We started with a nanobody modelled against the response regulatory domain-containing protein from unclassified Elusimicrobiota, with all three CDRs and part of its framework resting on the target's helices and loops. The structures, like every change in binding, came from computation rather than measurement.

Target: MEKKLLVIDDNDEYRGLMLQYFSGKGYIVDAVCSGRQGVEKALLGRPDIIILDAMMPRFSGVEVLRELQVDELTSSIPVLLVSGHAFDDGIKTLFCLEPNCADFLPKSADLAPLHRKIEECLSKW

Starting design: QVQLVESGGGLVQAGGSLRLSCAASGRTSSIYAMGWFRQAPGKERESVAAINLGKGTTHYADSVKGRFTISRDNSKNTVYLQMNSLKPEDTAVYYCAALALRPGGGGGYYVYWGQGTQVTVSS

Structure prediction before any mutation:
């Protein structure tokens, strides 16, 4: 059965990269440009995993994490936070204080490490 | 702007206890999370404990689980680190940090640091 991936990221170029790469790997990929759209799509689409930009305008990644925890339909979906900003490992703990946050990773044009992490999360969750 | 002031450090014998406090002032309503970090001589700074200021979800480093407890007061402007069963390995400068959301809904985050408080655990 194909796995559903939801990408929530306001960067058009990164969303396009994610869509192309993961669709090519056999995922059903949905991608939205805002946190509000992301929460709505998670409720309706029930993805297997969410890739979430920590640094979105208006409705931040930590606010999306918190919102997803409120509803029973979305609270068990694993979330991987991604950021274009470099943070040390210690600071990452302040971002990922919700139970559904599986990890915090840097954004990269090379999606292979992210792909491996997604597969790890899907095998455990 | 957020200012963080730590207190409660000191010298204690192994097996003893200390309670650290971190008081936040300024635009505290923007703070999402607060945490304690420590840096021992010659080592990199490491996370010790963290708490979100909404639901109160906590995280602990493995080396302190079961011995340290992070908590907050009713105002959510002060966080505490109760340190029990202290070991010489816990000797470090302890820093408070706060993760604050950028006001006005523009996205982004600020990280604020306190000045640090020394904890020394003698054998």
């Amino acid at each position: 059965m194909e796995k559903k991936l939801l990408v929530i990221d306001d960067n058009d170029e990164y969303r396009g990269l994610m869509l192309q790469y993961f669709s090519g790997k056999g995922y059903i990929v949905d991608a939205v440009c805002s946190g509000r759209q992301g929460v709505e799509k998670a409720l309706l689409g029930r993805p297997d995993i969410i890739i979430l930009d920590a640094m979105m305008p208006r409705f931040s990644g930590v606010e999306v994490l918190r919102e997803l925890q409120v509803d029973e339909l979305t609270s068990s979906i694993p979330v991987l936070l991604v950021s274009g900003h470099a943070f040390d490992d210690g600071i990452k703990t302040l971002f990922c204080l919700e139970p559904n946050c599986a990890d915090f990773l840097p954004k990269s044009a090379d999606l292979a490490p992210l792909h491996r992490k997604i597969e790890e999360c899907l095998s455990k969750w | 702007q957020v200012q963080l002031v730590e207190s409660g450090g000191g010298l204690v014998q192994a097996g003893g206890s200390l309670r650290l406090s971190c008081a936040a002032s300024g635009r505290t309503s923007s703070i999402y999370a607060m945490g304690w970090f420590r840096q021992a001589p010659g080592k990199e700074r490491e996370s010790v404990a963290a708490i979100n200021l909404g639901k109160g979800t906590t995280h602990y480093a493995d080396s302190v689980k079961g011995r340290f407890t992070i908590s907050r007061d009713n105002s959510k402007n002060t966080v505490y680190l109760q340190m029990n069963s202290l070991k010489p390995e816990d000797t470090a400068v302890y820093y408070c940090a706060a993760l604050a959301l950028r006001p006005g809904g523009g996205g982004g985050y600020y990280v604020y640091w306190g000045q640090g408080t020394q904890v020394t655990v003698s054998s």

With each chain numbered sequentially, binder A33, F37, A50 and L99 covered a hydrophobic patch formed by target I91, L94, F95 and L97. Beside it, binder Y32 reached the charged target residues R66 and E98, while CDR3 extended to target M55 and R58. This was our initial reference, the running best on which a new design was built and against which it was judged.

The first design combined G35K, H59S and L101V, and predicted binding was far weaker. In the reference, binder L101 lay against target V62 and E63, while G35 and H59 only grazed the patch. The variant could not be placed reliably. Lysine may have been too large and charged beside target L94, though no substitution was tested alone.

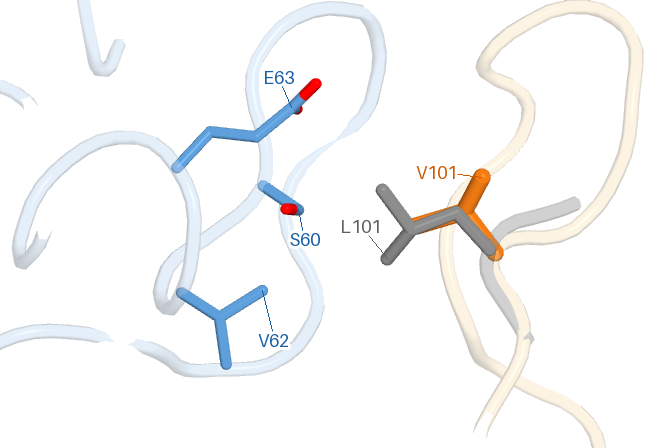
L101V overlaid on the earlier pose near target S60, V62 and E63, with the old side chain gray, the new one orange and target residues blue. These views use one predicted model apiece and draw its polar contacts as dashes; the text follows the consensus of the predictions, so the two can differ.

Next came Y32R with L99T, and the modelled interaction got much weaker. Binder Y32 had hydrogen-bonded to target E98 and rested on V62 and R66, while binder L99 covered target L94 and F95. No dependable pose emerged, so we could only infer that losing aromatic or hydrophobic surface was costly.

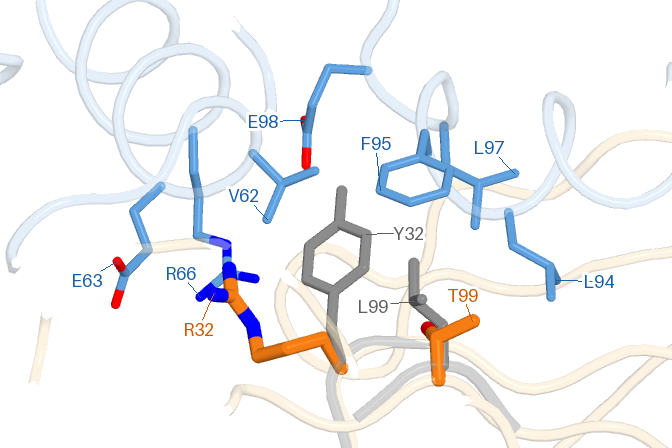
Y32R and L99T overlaid on the earlier pose, with target V62, R66, L94, F95 and E98.

For A33W, N52M and Y109L, the predicted effect was strongly negative. Binder A33 had touched target L94, binder N52 had hydrogen-bonded to target E98, and binder Y109 had met target M55 and F95. Crowding by tryptophan or the loss of those contacts might have been responsible, but the new pose was too uncertain to tell.

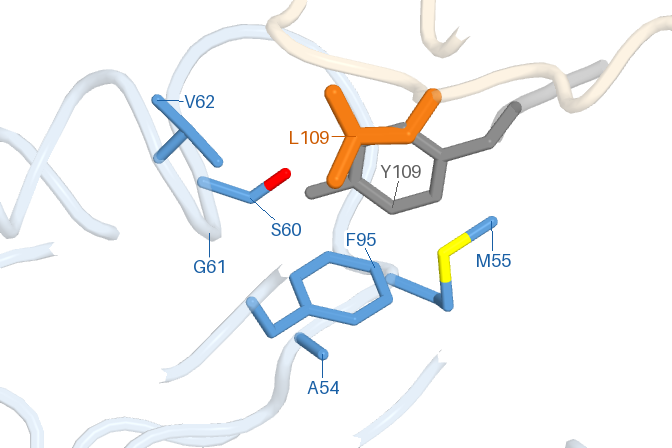
Y109L beside target A54, M55, V62 and F95.

With A33S and T57Y, predicted binding was stronger, and this became the reference. The serine hydrogen-bonded to the backbone of target L94, where alanine had offered only nonpolar contact. In CDR2, threonine had touched target L97, whereas the longer tyrosine reached E98 and P99. Either change could have outweighed binder V111 loosening from target I91.

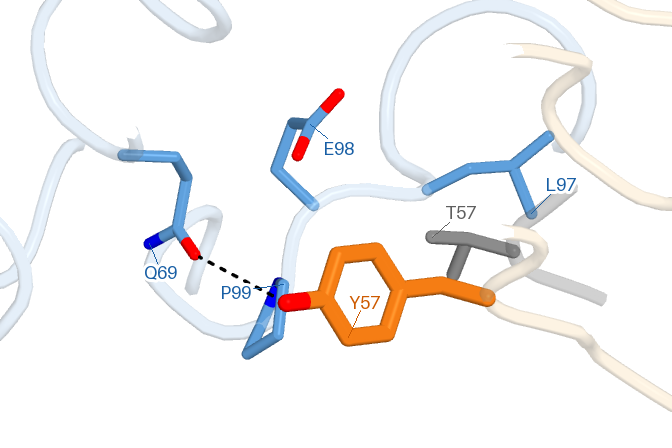
T57Y with target Q69, L97, E98 and P99.

Adding A50L and V111F made the modelled interaction stronger, and both were carried forward. Leucine extended alanine's contact with target L97 to T93 and L94, although binder S47 lost its contacts with target G90 and T93. In CDR3, valine had scarcely reached the target, but phenylalanine settled against its F87, I91 and F95, a plausible home for an aromatic ring.

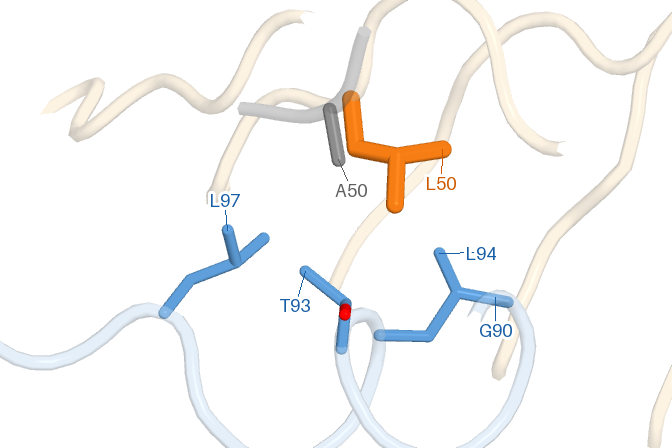
A50L among target G90, T93, L94 and L97.

The following design made the CDR2 substitutions L50A, N52E and G54L. The predicted effect was positive, giving us a new reference. Binder E52 traded asparagine's hydrogen bond to target E98 for a salt bridge with target R66, and binder L54 leaned on that same arginine. With alanine restored, binder S47 recovered its contacts. Together, these gains apparently offset the smaller reach of alanine and the placing of a negative charge near target E98.

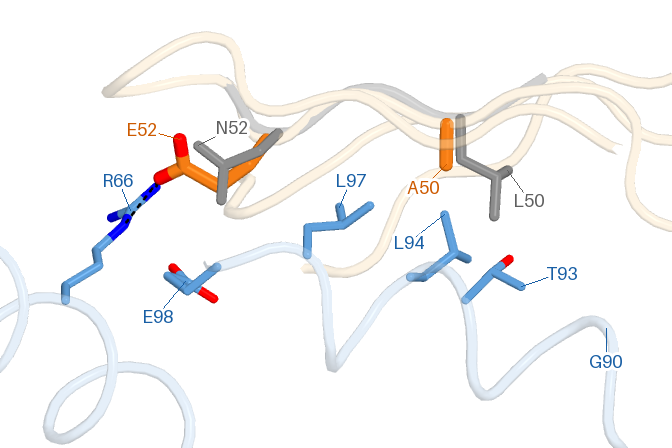
L50A and N52E with target R66, T93, L94, L97 and E98.

When Y32R was paired with S33P in CDR1, predicted binding became far weaker. By then, binder Y32 was nestled among target V62, R66, F95 and E98, hydrogen-bonding to the F95 backbone as well as to E98. There was no trustworthy new pose, but arginine might have been repelled by target R66, and proline lacked serine's ability to donate a hydrogen bond to target L94.

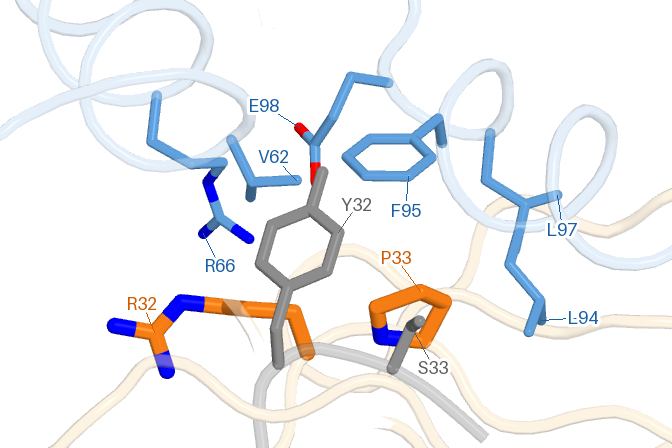
Y32R and S33P near target V62, R66, L94, F95 and E98.

Y32D, A50V and Y57F together had a large negative predicted effect. Aspartate replaced the ring beside target E98 with a like charge, valine added bulk by target L97, and phenylalanine lacked the hydroxyl with which binder Y57 presumably bonded to target Q69. These remained possible explanations, since the complex could not be modelled with confidence.

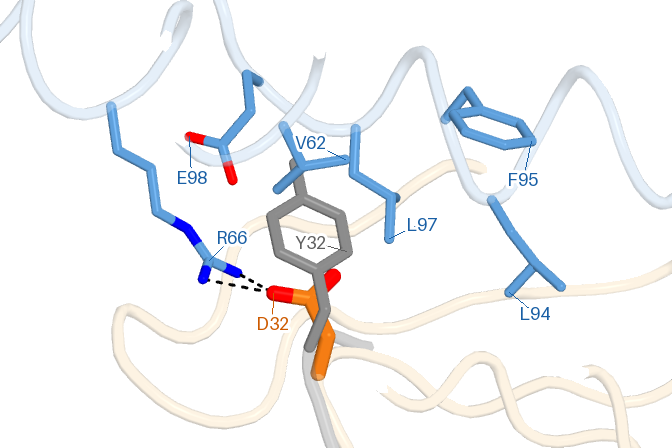
Y32D amid target V62, R66, F95 and E98.

With Y32I, S33T and L99F, the modelled interaction got far weaker. The original residues had all met target L94 or F95, and the variant found no convincing placement. Branching near the backbone at binder positions 32 and 33, or a larger side chain at 99, may have disturbed a close fit.

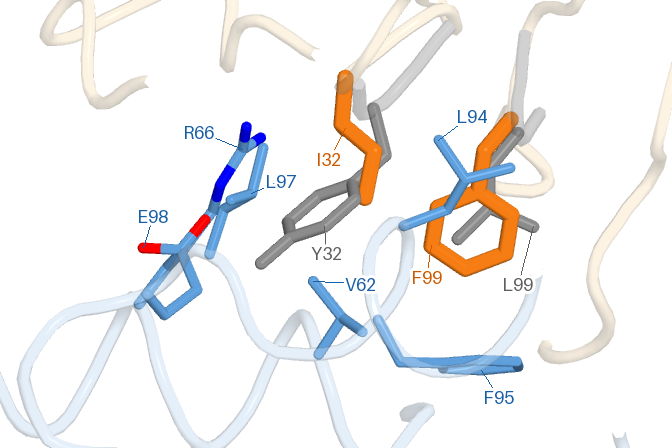
Y32I and L99F with target V62, R66, L94 and F95.

M34Q and G105A left predicted binding essentially unchanged, and neither was kept. Glutamine, like methionine before it, only brushed target L94. The alanine in CDR3 made firmer contact with target R58, and binder S47 pressed against target T93, but those additions brought no evident net benefit.

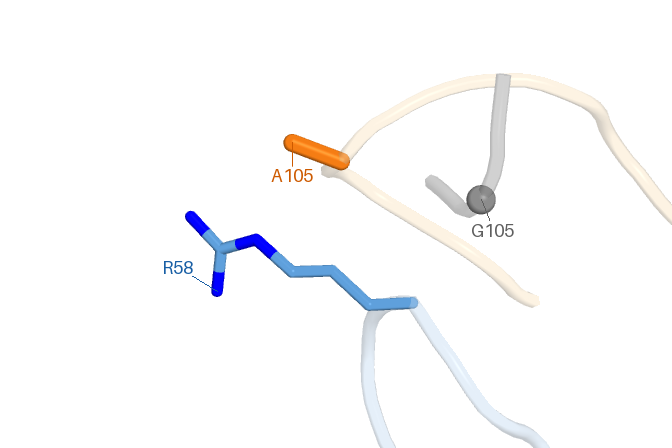
G105A beside target R58, with the old binder overlaid on the new pose.

Then came L54G with Y57R, for which predicted binding was much weaker. Glycine gave up leucine's contact with target R66. Arginine formed a salt bridge with target E98 and still touched P99, but lost tyrosine's contact with target L97 and hydrogen bond to Q69. Binder F37, S47 and L101 also lost contacts, so the new charge pair apparently could not pay for everything surrendered.

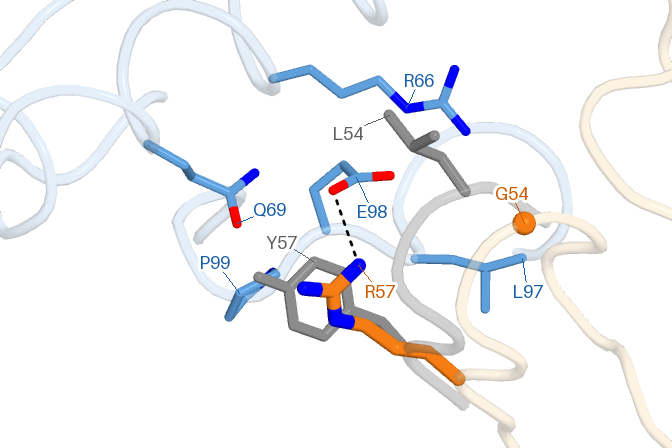
Y57R and L54G with target R66, Q69, L97, E98 and P99.

The predicted effect of E52N and L54I was negative. Asparagine hydrogen-bonded to target E98 and the L97 backbone, but the salt bridge to target R66 disappeared, and isoleucine hardly reached that arginine. Binder Y57 also lost its bond to target Q69. This suggested that holding target R66 mattered more than relieving the repulsion near E98.

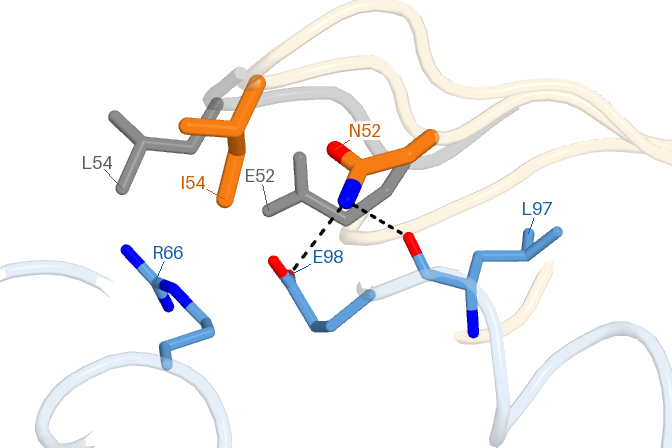
E52N and L54I beside target R66, L97 and E98.

In CDR3, G107S and Y109N made the modelled interaction much weaker. Binder Y109 had lain against target A54, M55, S60, V62 and F95, hydrogen-bonding to the backbone in that region. The shorter asparagine kept only the contact with F95. Serine gained a contact with target R58, probably too little to replace a ring that supplied both bulk and a well-placed hydroxyl.

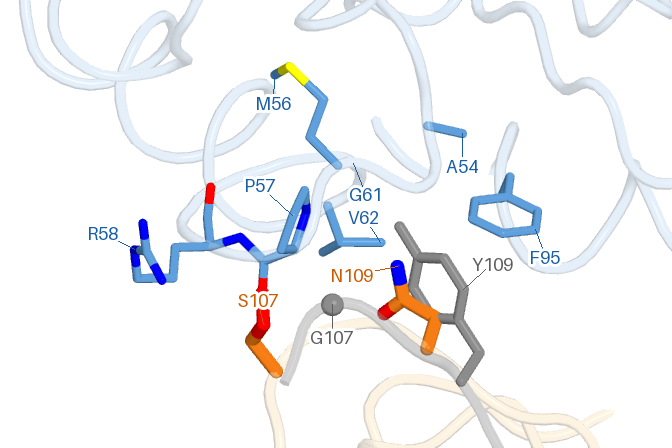
Y109N and G107S with target A54, R58, G61, V62 and F95.

After L53M and K55R in CDR2, predicted binding was stronger, and the pair entered the reference. Methionine, like leucine, merely skimmed target R66. Lysine had made no lasting contact, but arginine, with its broad hydrogen-bonding tip, bonded to the backbone of target R66 and rested on Q69. That made K55R the likelier contributor, although it was not isolated and binder H59 also gained contact with target T93.

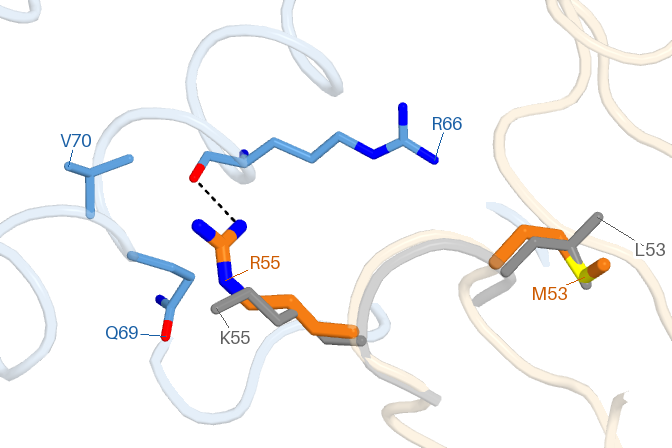
K55R and L53M near target R66, Q69 and V70.

L101A with F111T produced a strongly negative predicted effect. Alanine no longer reached target E63, and threonine retained only glancing contact with the patch where phenylalanine had covered target F87, I91, L94 and F95. Binder Y32 and R55 also lost hydrogen bonds to target R66, suggesting that shrinking these CDR3 side chains loosened the wider interface.

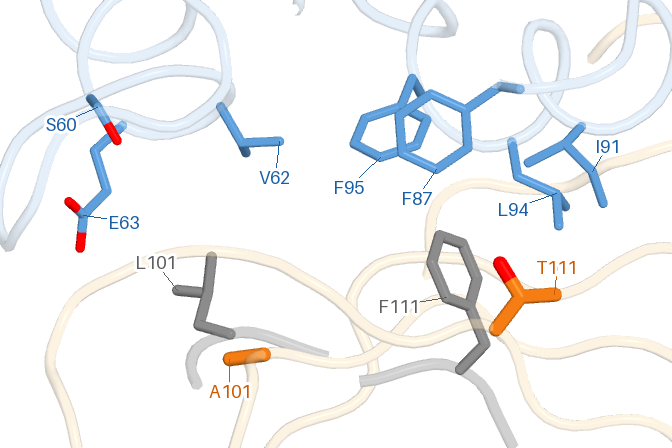
F111T and L101A with target E63, F87, I91, L94 and F95.

With Y32W and L101I, the modelled interaction got weaker. Tryptophan stayed against target V62 and R66 but lost tyrosine's contact with F95 and hydrogen bond to E98. Isoleucine touched target V62 as well as E63, while binder R55 and Y57 lost their hydrogen bonds. Aromatic bulk alone therefore seemed insufficient at binder position 32, though the second substitution left room for doubt.

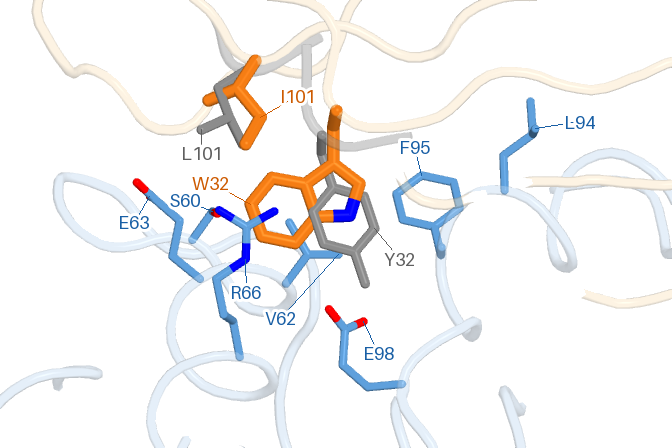
Y32W and L101I with target V62, E63, R66, F95 and E98.

The best design overall was thus the one that introduced L53M and K55R. It also carried A33S, N52E, G54L, T57Y and V111F, with position 50 back at alanine. Its interface was modelled with confidence, and its predicted binding was far stronger than that of the starting design.

Final design: QVQLVESGGGLVQAGGSLRLSCAASGRTSSIYSMGWFRQAPGKERESVAAIEMLRGYTHYADSVKGRFTISRDNSKNTVYLQMNSLKPEDTAVYYCAALALRPGGGGGYYFYWGQGTQVTVSS

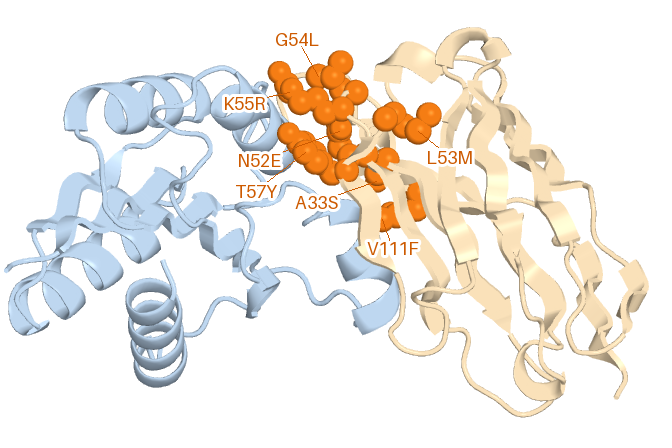
The whole final complex, with the target pale blue, the binder pale orange and side chains that differ from the start as orange spheres.

So what did this target want from a binder? The predictions favored hydrophobic cover over target F87, I91, L94 and F95, supplied by binder F37, L99, F111 and W113, with a small hydrogen-bond donor at 33. They favored tyrosine at binder positions 32, 57 and 109, where a ring could pack and a hydroxyl could bond. Around target R66 and Q69, they favored a CDR2 with glutamate at 52, leucine at 54 and arginine at 55. Binder position 50 accommodated alanine or leucine.

The things to avoid, according to the predictions, were replacing those tyrosines, shrinking binder L54, L101 or F111, and giving up broad packing for a salt bridge. Because substitutions always came in groups, each of these preferences remained an inference from the modelled contacts.